Target, an amino acid-binding protein from Phycisphaerae: MKVDVSRVDVWVASIEDRPGGMAEKLDVLAQADVDLEFIIARRSSSSPGTAVVFVTPIKGARQARAARKVGFEKTKSLRAIRVATGNKPGYGAELTKKLGGAGINLRGFSGASISNRAVFYVGFDSNEDAGKAIRLLK

Starting nanobody: EVQLVESGGGLVQPGGSLRLSCTASGMDDGFYIFGWYRQAPGNQRELAATIWSSGTKKYADSVKGRFTISRDKNTVYLQMNSLKPEDTAVYYCHLHEADFFEDSDDYWGQGTQVTVSS

This is the structural model for those sequences.
């Protein structure tokens, strides 16, 4: 299976858990011509009224400045990879079987497809496992 | 493994001041949010103050204007001024670790007693 595999730079911010809280930050990114591929936002169970949003990608100094202006910071964790491929039935199963067959456990797995393309964001327990996964999948 | 060590609690008269500190160890390169919670006898644990990575600070209404949270790297402080008897509680340092793939992890200190009594 031929795929585009890379480490992923993800940006993170805290947001208010209220109507419009996330939209305010995403609008600033959009006005800086950020073309996001992936967004995950989660309510913080221990910090009432707070959620955390992760976005990718932020490209170049102009977009980075805009992101920082609204409270995003680049994550320091390198335990995640991006896998992009053509959208064919069973790619997620093939991907996870291949990783499992190599003894690599997953911390997290997200995927989406649209038209003839699919993208997966895969998390690992360690930077070493992420590196193994990249080598395995290229 | 993240560990939190609190200090600065004690007995103080009404109107007095205390400064709590909490030092985190074992933090990796993750995304972390510091906070102080408190629990008075017979009550549920409640947020007193939190500081986001952006520098944004949030306070419970009951302490706003009297308490100030601050952060210096892995150490978070709570400056408590104009203390009242109703501020009597065990104060817990709290660290919230956000992760891209899973729900957040929470770490708590063992707590430090603050008693405001004449």
């Amino acid at each position: 299976m031929k795929v585009d595999v890379s480490r992923v730079d993800v940006w993170v911010a805290s947001i208010e858990d209220r109507p419009g809280g996330m939209a305010e930050k995403l609008d600033v990114l959009a006005q800086a011509d950020v073309d996001l591929e992936f967004i995950i936002a989660r309510r913080s169970s221990s910090s009432p009224g707070t959620a955390v949003v992760f976005v990718t990608p932020i490209k170049g100094a102009r977009q980075a400045r805009a992101a920082r202006k609204v409270g995003f910071e680049k994550t320091k964790s390198l335990r995640a990879i991006r896998v992009a491929t053509g959208n064919k039935p069973g790619y997620g199963a093939e991907l996870t079987k291949k990783l499992g067959g190599a003894g690599i456990n997953l911390r997290g797995f997200s995927g989406a497809s649209i038209s003839n393309r699919a993208v997966f964001y895969v998390g690992f327990d360690s930077n070493e496992d992420a590196g193994k996964a990249i080598r395995l999948l290229k | 493994e993240v560990q939190l060590v609190e200090s600065g609690g004690g007995l103080v008269q009404p109107g007095g001041s205390l400064r709590l500190s909490c030092t985190a160890s074992g933090m990796d390169d993750g995304f972390y949010i510091f906070g102080w919670y408190r629990q008075a006898p017979g009550n549920q644990r409640e947020l007193a103050a939190t500081i986001w990575s952006s520098g944004t600070k949030k306070y419970a209404d009951s302490v706003k204007g009297r308490f100030t949270i601050s952060r210096d790297k892995n150490t978070v402080y709570l400056q408590m001024n104009s203390l009242k008897p109703e501020d009597t509680a065990v104060y817990y340092c709290h660290l919230h670790e956000a992760d891209f793939f899973e729900d957040s992890d929470d770490y708590w200190g063992q707590g430090t007693q603050v008693t405001v009594s004449s």

The site was mostly β-strand, with hydrophobic target residues such as Val12, Phe38, Ile40, Val52 and Tyr121, bordered by Arg42, Arg107 and loops around Ser46 and Lys76. All structures and outcomes here came from computer models of the interface, not from measurements.

Numbering is sequential along each chain, not an antibody scheme. Swapped residues are the binder's, and their contact partners are the target's. Each candidate was made from the parent, the best design so far.

The first candidate was p.Ala98Ser in CDR3, where alanine rested on Val52. Predicted binding versus the parent: equivalent. Serine kept that contact, probably because it is nearly as small.

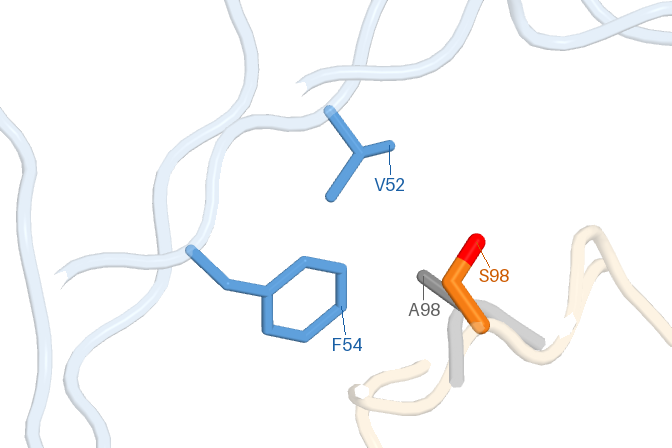
p.Ala98Ser beside target Val52 and Phe54, with old side chains gray, new ones orange and target residues blue. These views use one predicted model apiece and draw its polar contacts as dashes; only those that persist from model to model count as bonds in the text.

Next came p.Ser53Asp, p.Asp103Ala and p.Asp105Pro. Ser53 in CDR2 hydrogen-bonded to Glu73, while the CDR3 aspartates grazed Arg42 and Arg107, respectively. Predicted affinity was maintained. Asp53 and Pro105 found no steady partner, but binder Glu97 paired with Arg79, perhaps offsetting the lost bond.

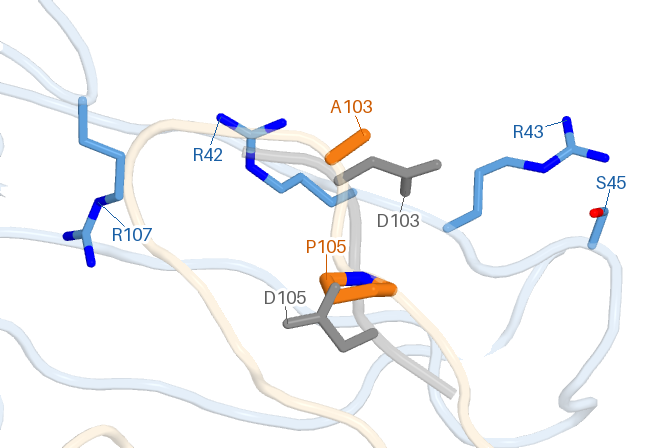
p.Asp103Ala and p.Asp105Pro near target Arg42 and Arg107.

In CDR3, p.Asp99Glu and p.Ser104Ile replaced an aspartate salt-bridged to Arg107 and a serine with no regular contact. Following these swaps, the binder was expected to hold as tightly as the parent. The longer Glu99 reached Ser77 and Arg79, apparently trading one salt bridge for another, while Ile104 stayed unengaged.

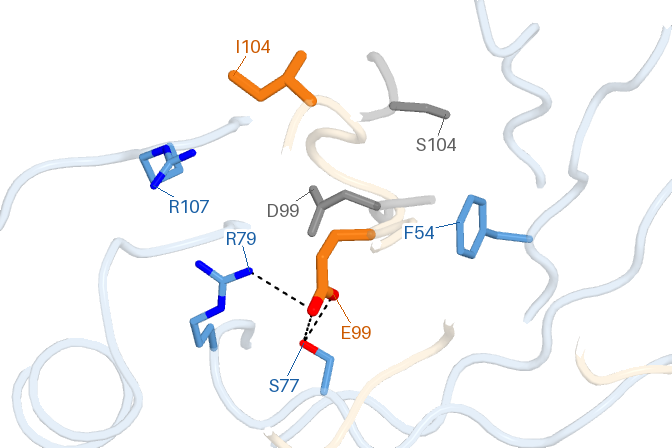
p.Asp99Glu and p.Ser104Ile with target Ser77, Arg79 and Arg107.

The swap p.Phe31Met changed a CDR1 ring lying against Val12, Ala13, Val52 and Glu73. With it, predicted binding went down. No reliable pose emerged, suggesting that a flexible hydrophobic chain could not replace a flat ring here.

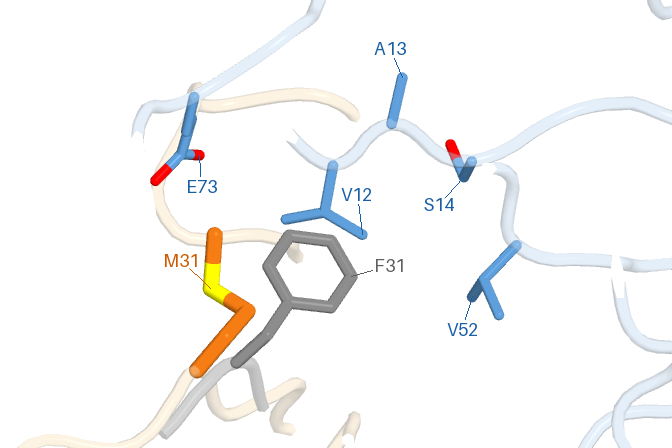
p.Phe31Met among target Val12, Ala13, Val52 and Glu73.

Another candidate combined p.Asp29Glu, p.Phe31Leu, p.Trp52Thr and p.Ala98Tyr. Besides Phe31 and Ala98, this changed Asp29, which touched Lys76, and CDR2's Trp52, which covered Ser14, Ile15, Glu16 and Thr50. Modelled binding versus the parent: weaker. Its placement was uncertain. Losing two rings plausibly hurt, though no swap could be singled out.

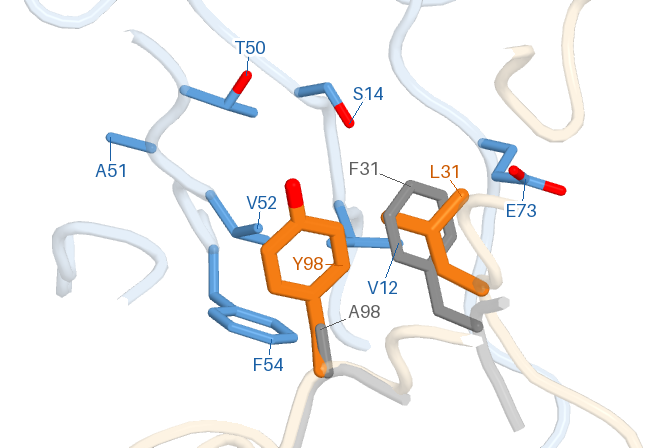
p.Phe31Leu and p.Ala98Tyr, overlaid on the parent's pose, near target Val12, Val52 and Glu73.

Then came p.Asp28Tyr, p.Phe101Leu and p.Asp103Ser. Asp28 paired with Arg79, Phe101 lay against Ala80, Gly108 and Tyr121 through Gly123, and Asp103 was peripheral. Predicted affinity worsened. The model could not settle on a complex, possibly because a salt bridge and a well-packed ring went together.

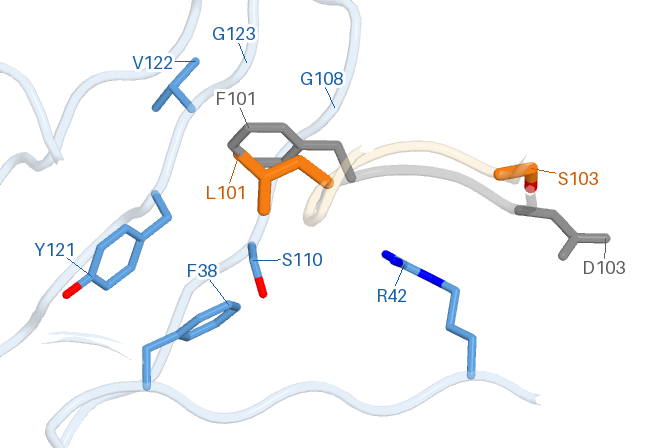
p.Phe101Leu and p.Asp103Ser with target Arg42, Gly108 and Tyr121.

CDR3 then received p.Glu97Arg, p.Asp99Glu, p.Phe100Asn and p.Phe101Trp. Glu97 had no steady partner, Asp99 paired with Arg107, and Phe100, next to Phe101, occupied a patch of Val10, Phe38, Ile40, Phe54 and Tyr121. Following these swaps, the binder was predicted to bind far more tightly, and it became the parent.

Trp101 took over much of that patch and added Leu78, while Asn100 hydrogen-bonded to Arg107's backbone. Glu99 bonded to Ser77 and the Lys76 and Ser77 backbone. Arg97 also reached Ser77, despite sitting near the like-charged Arg107. One large ring flanked by polar residues seemed to fit better, but the credit belonged to the whole set.

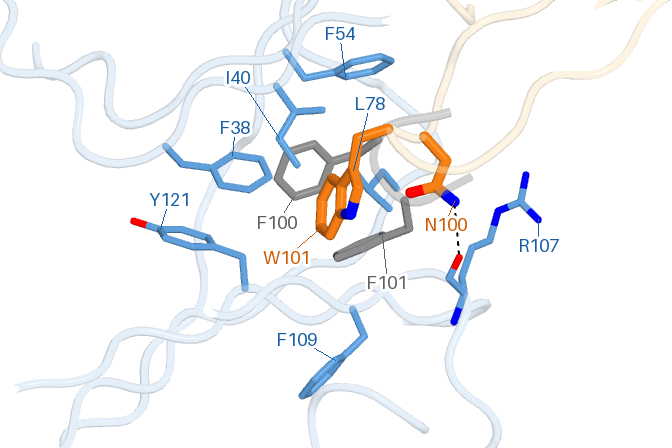
p.Phe101Trp and p.Phe100Asn with target Phe38, Ile40, Phe54, Arg107 and Tyr121.

The swap p.Phe31Tyr added a hydroxyl to the ring now touching Val12, Ala13, Ser14 and Glu73. Predicted binding went up, and the swap was kept. Tyrosine preserved most of the packing and hydrogen-bonded to both the side chain and backbone of Ser14, which likely explained the gain.

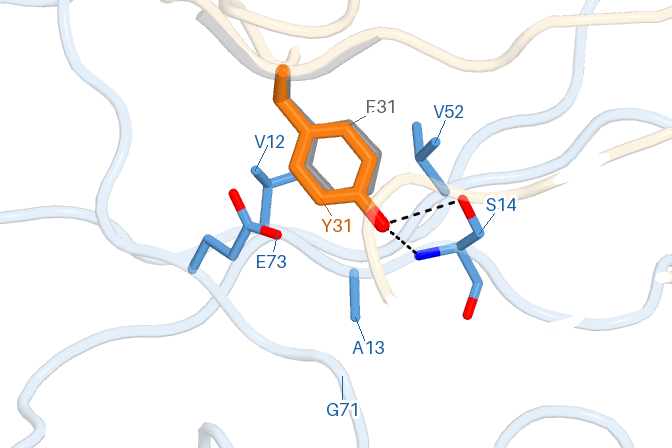
p.Phe31Tyr beside target Val12, Ala13, Ser14 and Glu73.

Next were p.His96Met and p.Ala98Leu in CDR3. His96 bonded to Arg42 and touched Thr50, and Ala98 still met Val52. Computed binding versus the parent: weaker. Met96 touched Ser44 and Leu98 stayed on Val52, but binder Tyr31 lost its Ser14 bonds. The bulkier leucine may have nudged the loops aside.

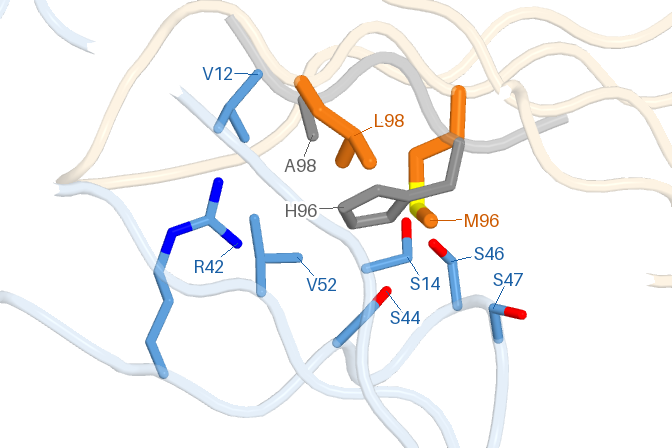
p.His96Met and p.Ala98Leu near target Arg42, Ser44 and Val52.

The following candidate carried p.Tyr31Gln, p.Trp52Ile, p.Glu99Ala and p.Ser104Pro. Tyr31 and Trp52 flanked Ser14, Glu99 held the Thr75 to Ser77 loop, and Ser104 brushed Arg42. Predicted affinity worsened sharply. There was no trustworthy pose, probably because anchors in all three CDRs disappeared at once.

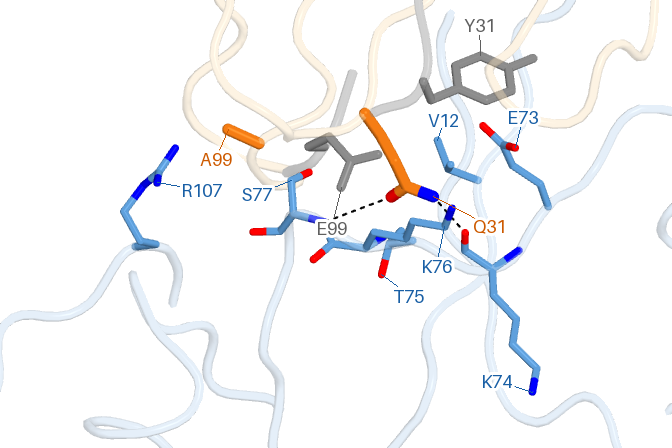
p.Tyr31Gln and p.Glu99Ala with target Val12, Glu73, Lys76 and Ser77.

On its own, p.Ser104Ile replaced the serine brushing Arg42. Following it, the binder was expected to bind less tightly. Isoleucine found no lasting partner, and framework Tyr37 rearranged its contacts along Ser46 to Pro48. These changes did not clearly explain the drop.

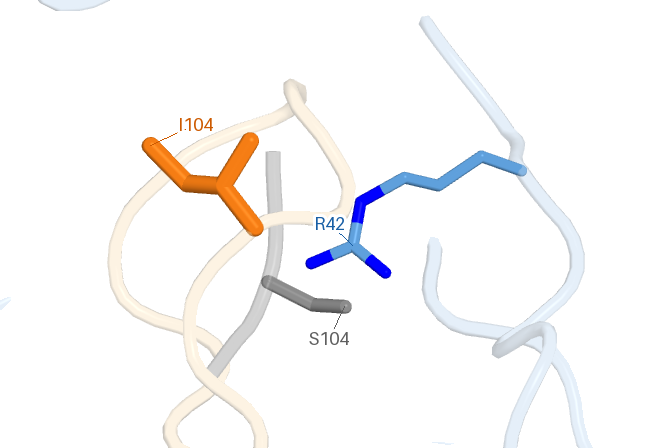
p.Ser104Ile near target Arg42.

Another candidate joined p.Ala98Leu and p.Ser104Ile, at the Val52 and Arg42 contacts, with p.Asp106Ala, where the CDR3 aspartate bonded to Ser46 and Ser47. Predicted binding went down steeply. The pose shifted, all three new residues merely skimmed the target, and binder Tyr31 again lost Ser14. Crowding at 98 and the missing carboxylate may both have contributed.

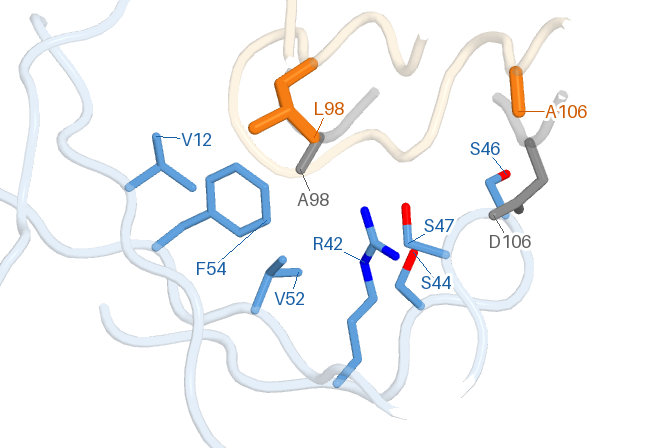
p.Ala98Leu and p.Asp106Ala with target Val12, Ser46, Ser47 and Val52.

In CDR1, p.Gly30Arg and p.Tyr31Glu replaced a glycine grazing Lys76 and the ring bonded to Ser14. Predicted binding versus the parent: much weaker. No dependable pose formed. Besides removing the ring, the swaps could have put like charges beside target Lys76 and Glu73.

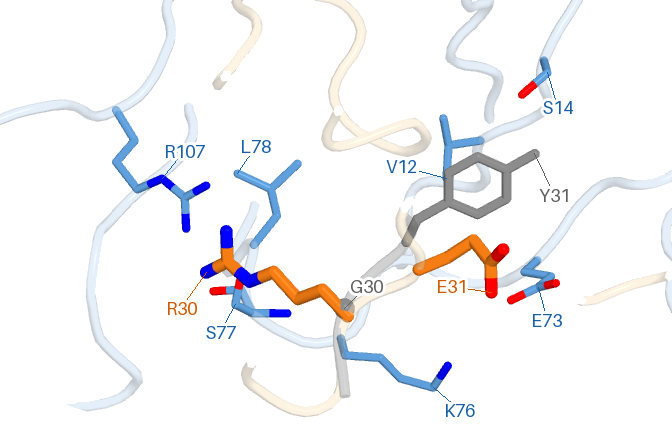
p.Tyr31Glu and p.Gly30Arg, overlaid on the parent's pose, near target Ser14, Glu73 and Lys76.

Then came p.Ser54Asn, p.His96Met and p.Glu102Val. Ser54 in CDR2 skimmed Gly71 and Glu73, His96 bonded to Arg42, and Glu102 in CDR3 touched Gly108. Predicted affinity improved, and all three carried forward. Asn54 settled on Gly71, Val102 kept Gly108, and Met96 made only light contacts. Binder Ser104 picked up a bond to Arg42, perhaps covering for the histidine, but no swap was isolated.

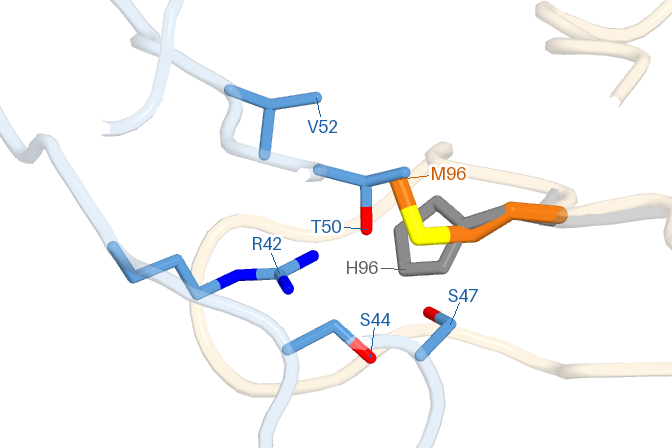
p.His96Met among target Arg42, Ser44, Thr50 and Val52.

The pair p.Asp29Glu and p.Ser104Ile changed the aspartate against Lys76 and the serine now bonded to Arg42. Following them, the binder was predicted to bind more tightly, and both stayed. Glu29 kept Lys76 and added a backbone hydrogen bond to Ser77, while Ile104 packed against Arg42 and Phe54. Isoleucine had hurt when tried alone, so its fit probably depended on the surrounding swaps.

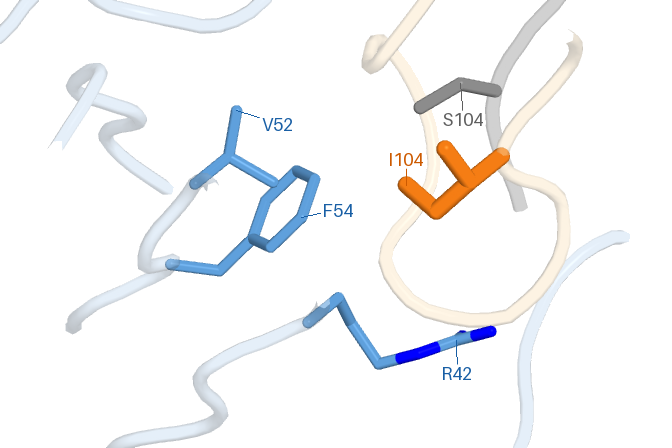
p.Ser104Ile with target Arg42, Val52 and Phe54.

That last candidate was the best overall, with a confidently modelled interface and far better predicted binding than the start.

Final sequence: EVQLVESGGGLVQPGGSLRLSCTASGMDEGYYIFGWYRQAPGNQRELAATIWSNGTKKYADSVKGRFTISRDKNTVYLQMNSLKPEDTAVYYCHLMRAENWVDIDDYWGQGTQVTVSS

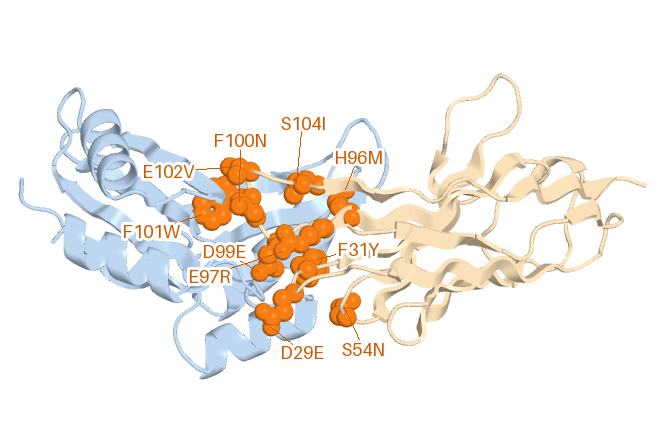
The final complex, with the target pale blue, the binder pale orange and side chains that differ from the start as orange spheres.

For this target, the predictions favored aromatic anchors on the strands. Binder Tyr31, the best-isolated gain, combined packing with bonds to target Ser14. Trp101 covered the hydrophobic patch around target Phe38, Ile40 and Tyr121, and Trp52 lay along target Ser14 to Glu16.

Around those, they favored polar binder residues: Glu99 for the target's Lys76 to Leu78 backbone, Asn100 for Arg107, Lys58 for Glu16, and Asp106 and Tyr37 for the serine-rich loop. Binder position 98 seemed to need a small side chain, and isoleucine suited 104 only in a context where it could pack.

They argued against a nonaromatic residue at binder 31 and, less directly because other swaps came along, against bulk at 98 or giving up the rings at 52 and 101 or the carboxylate at 106.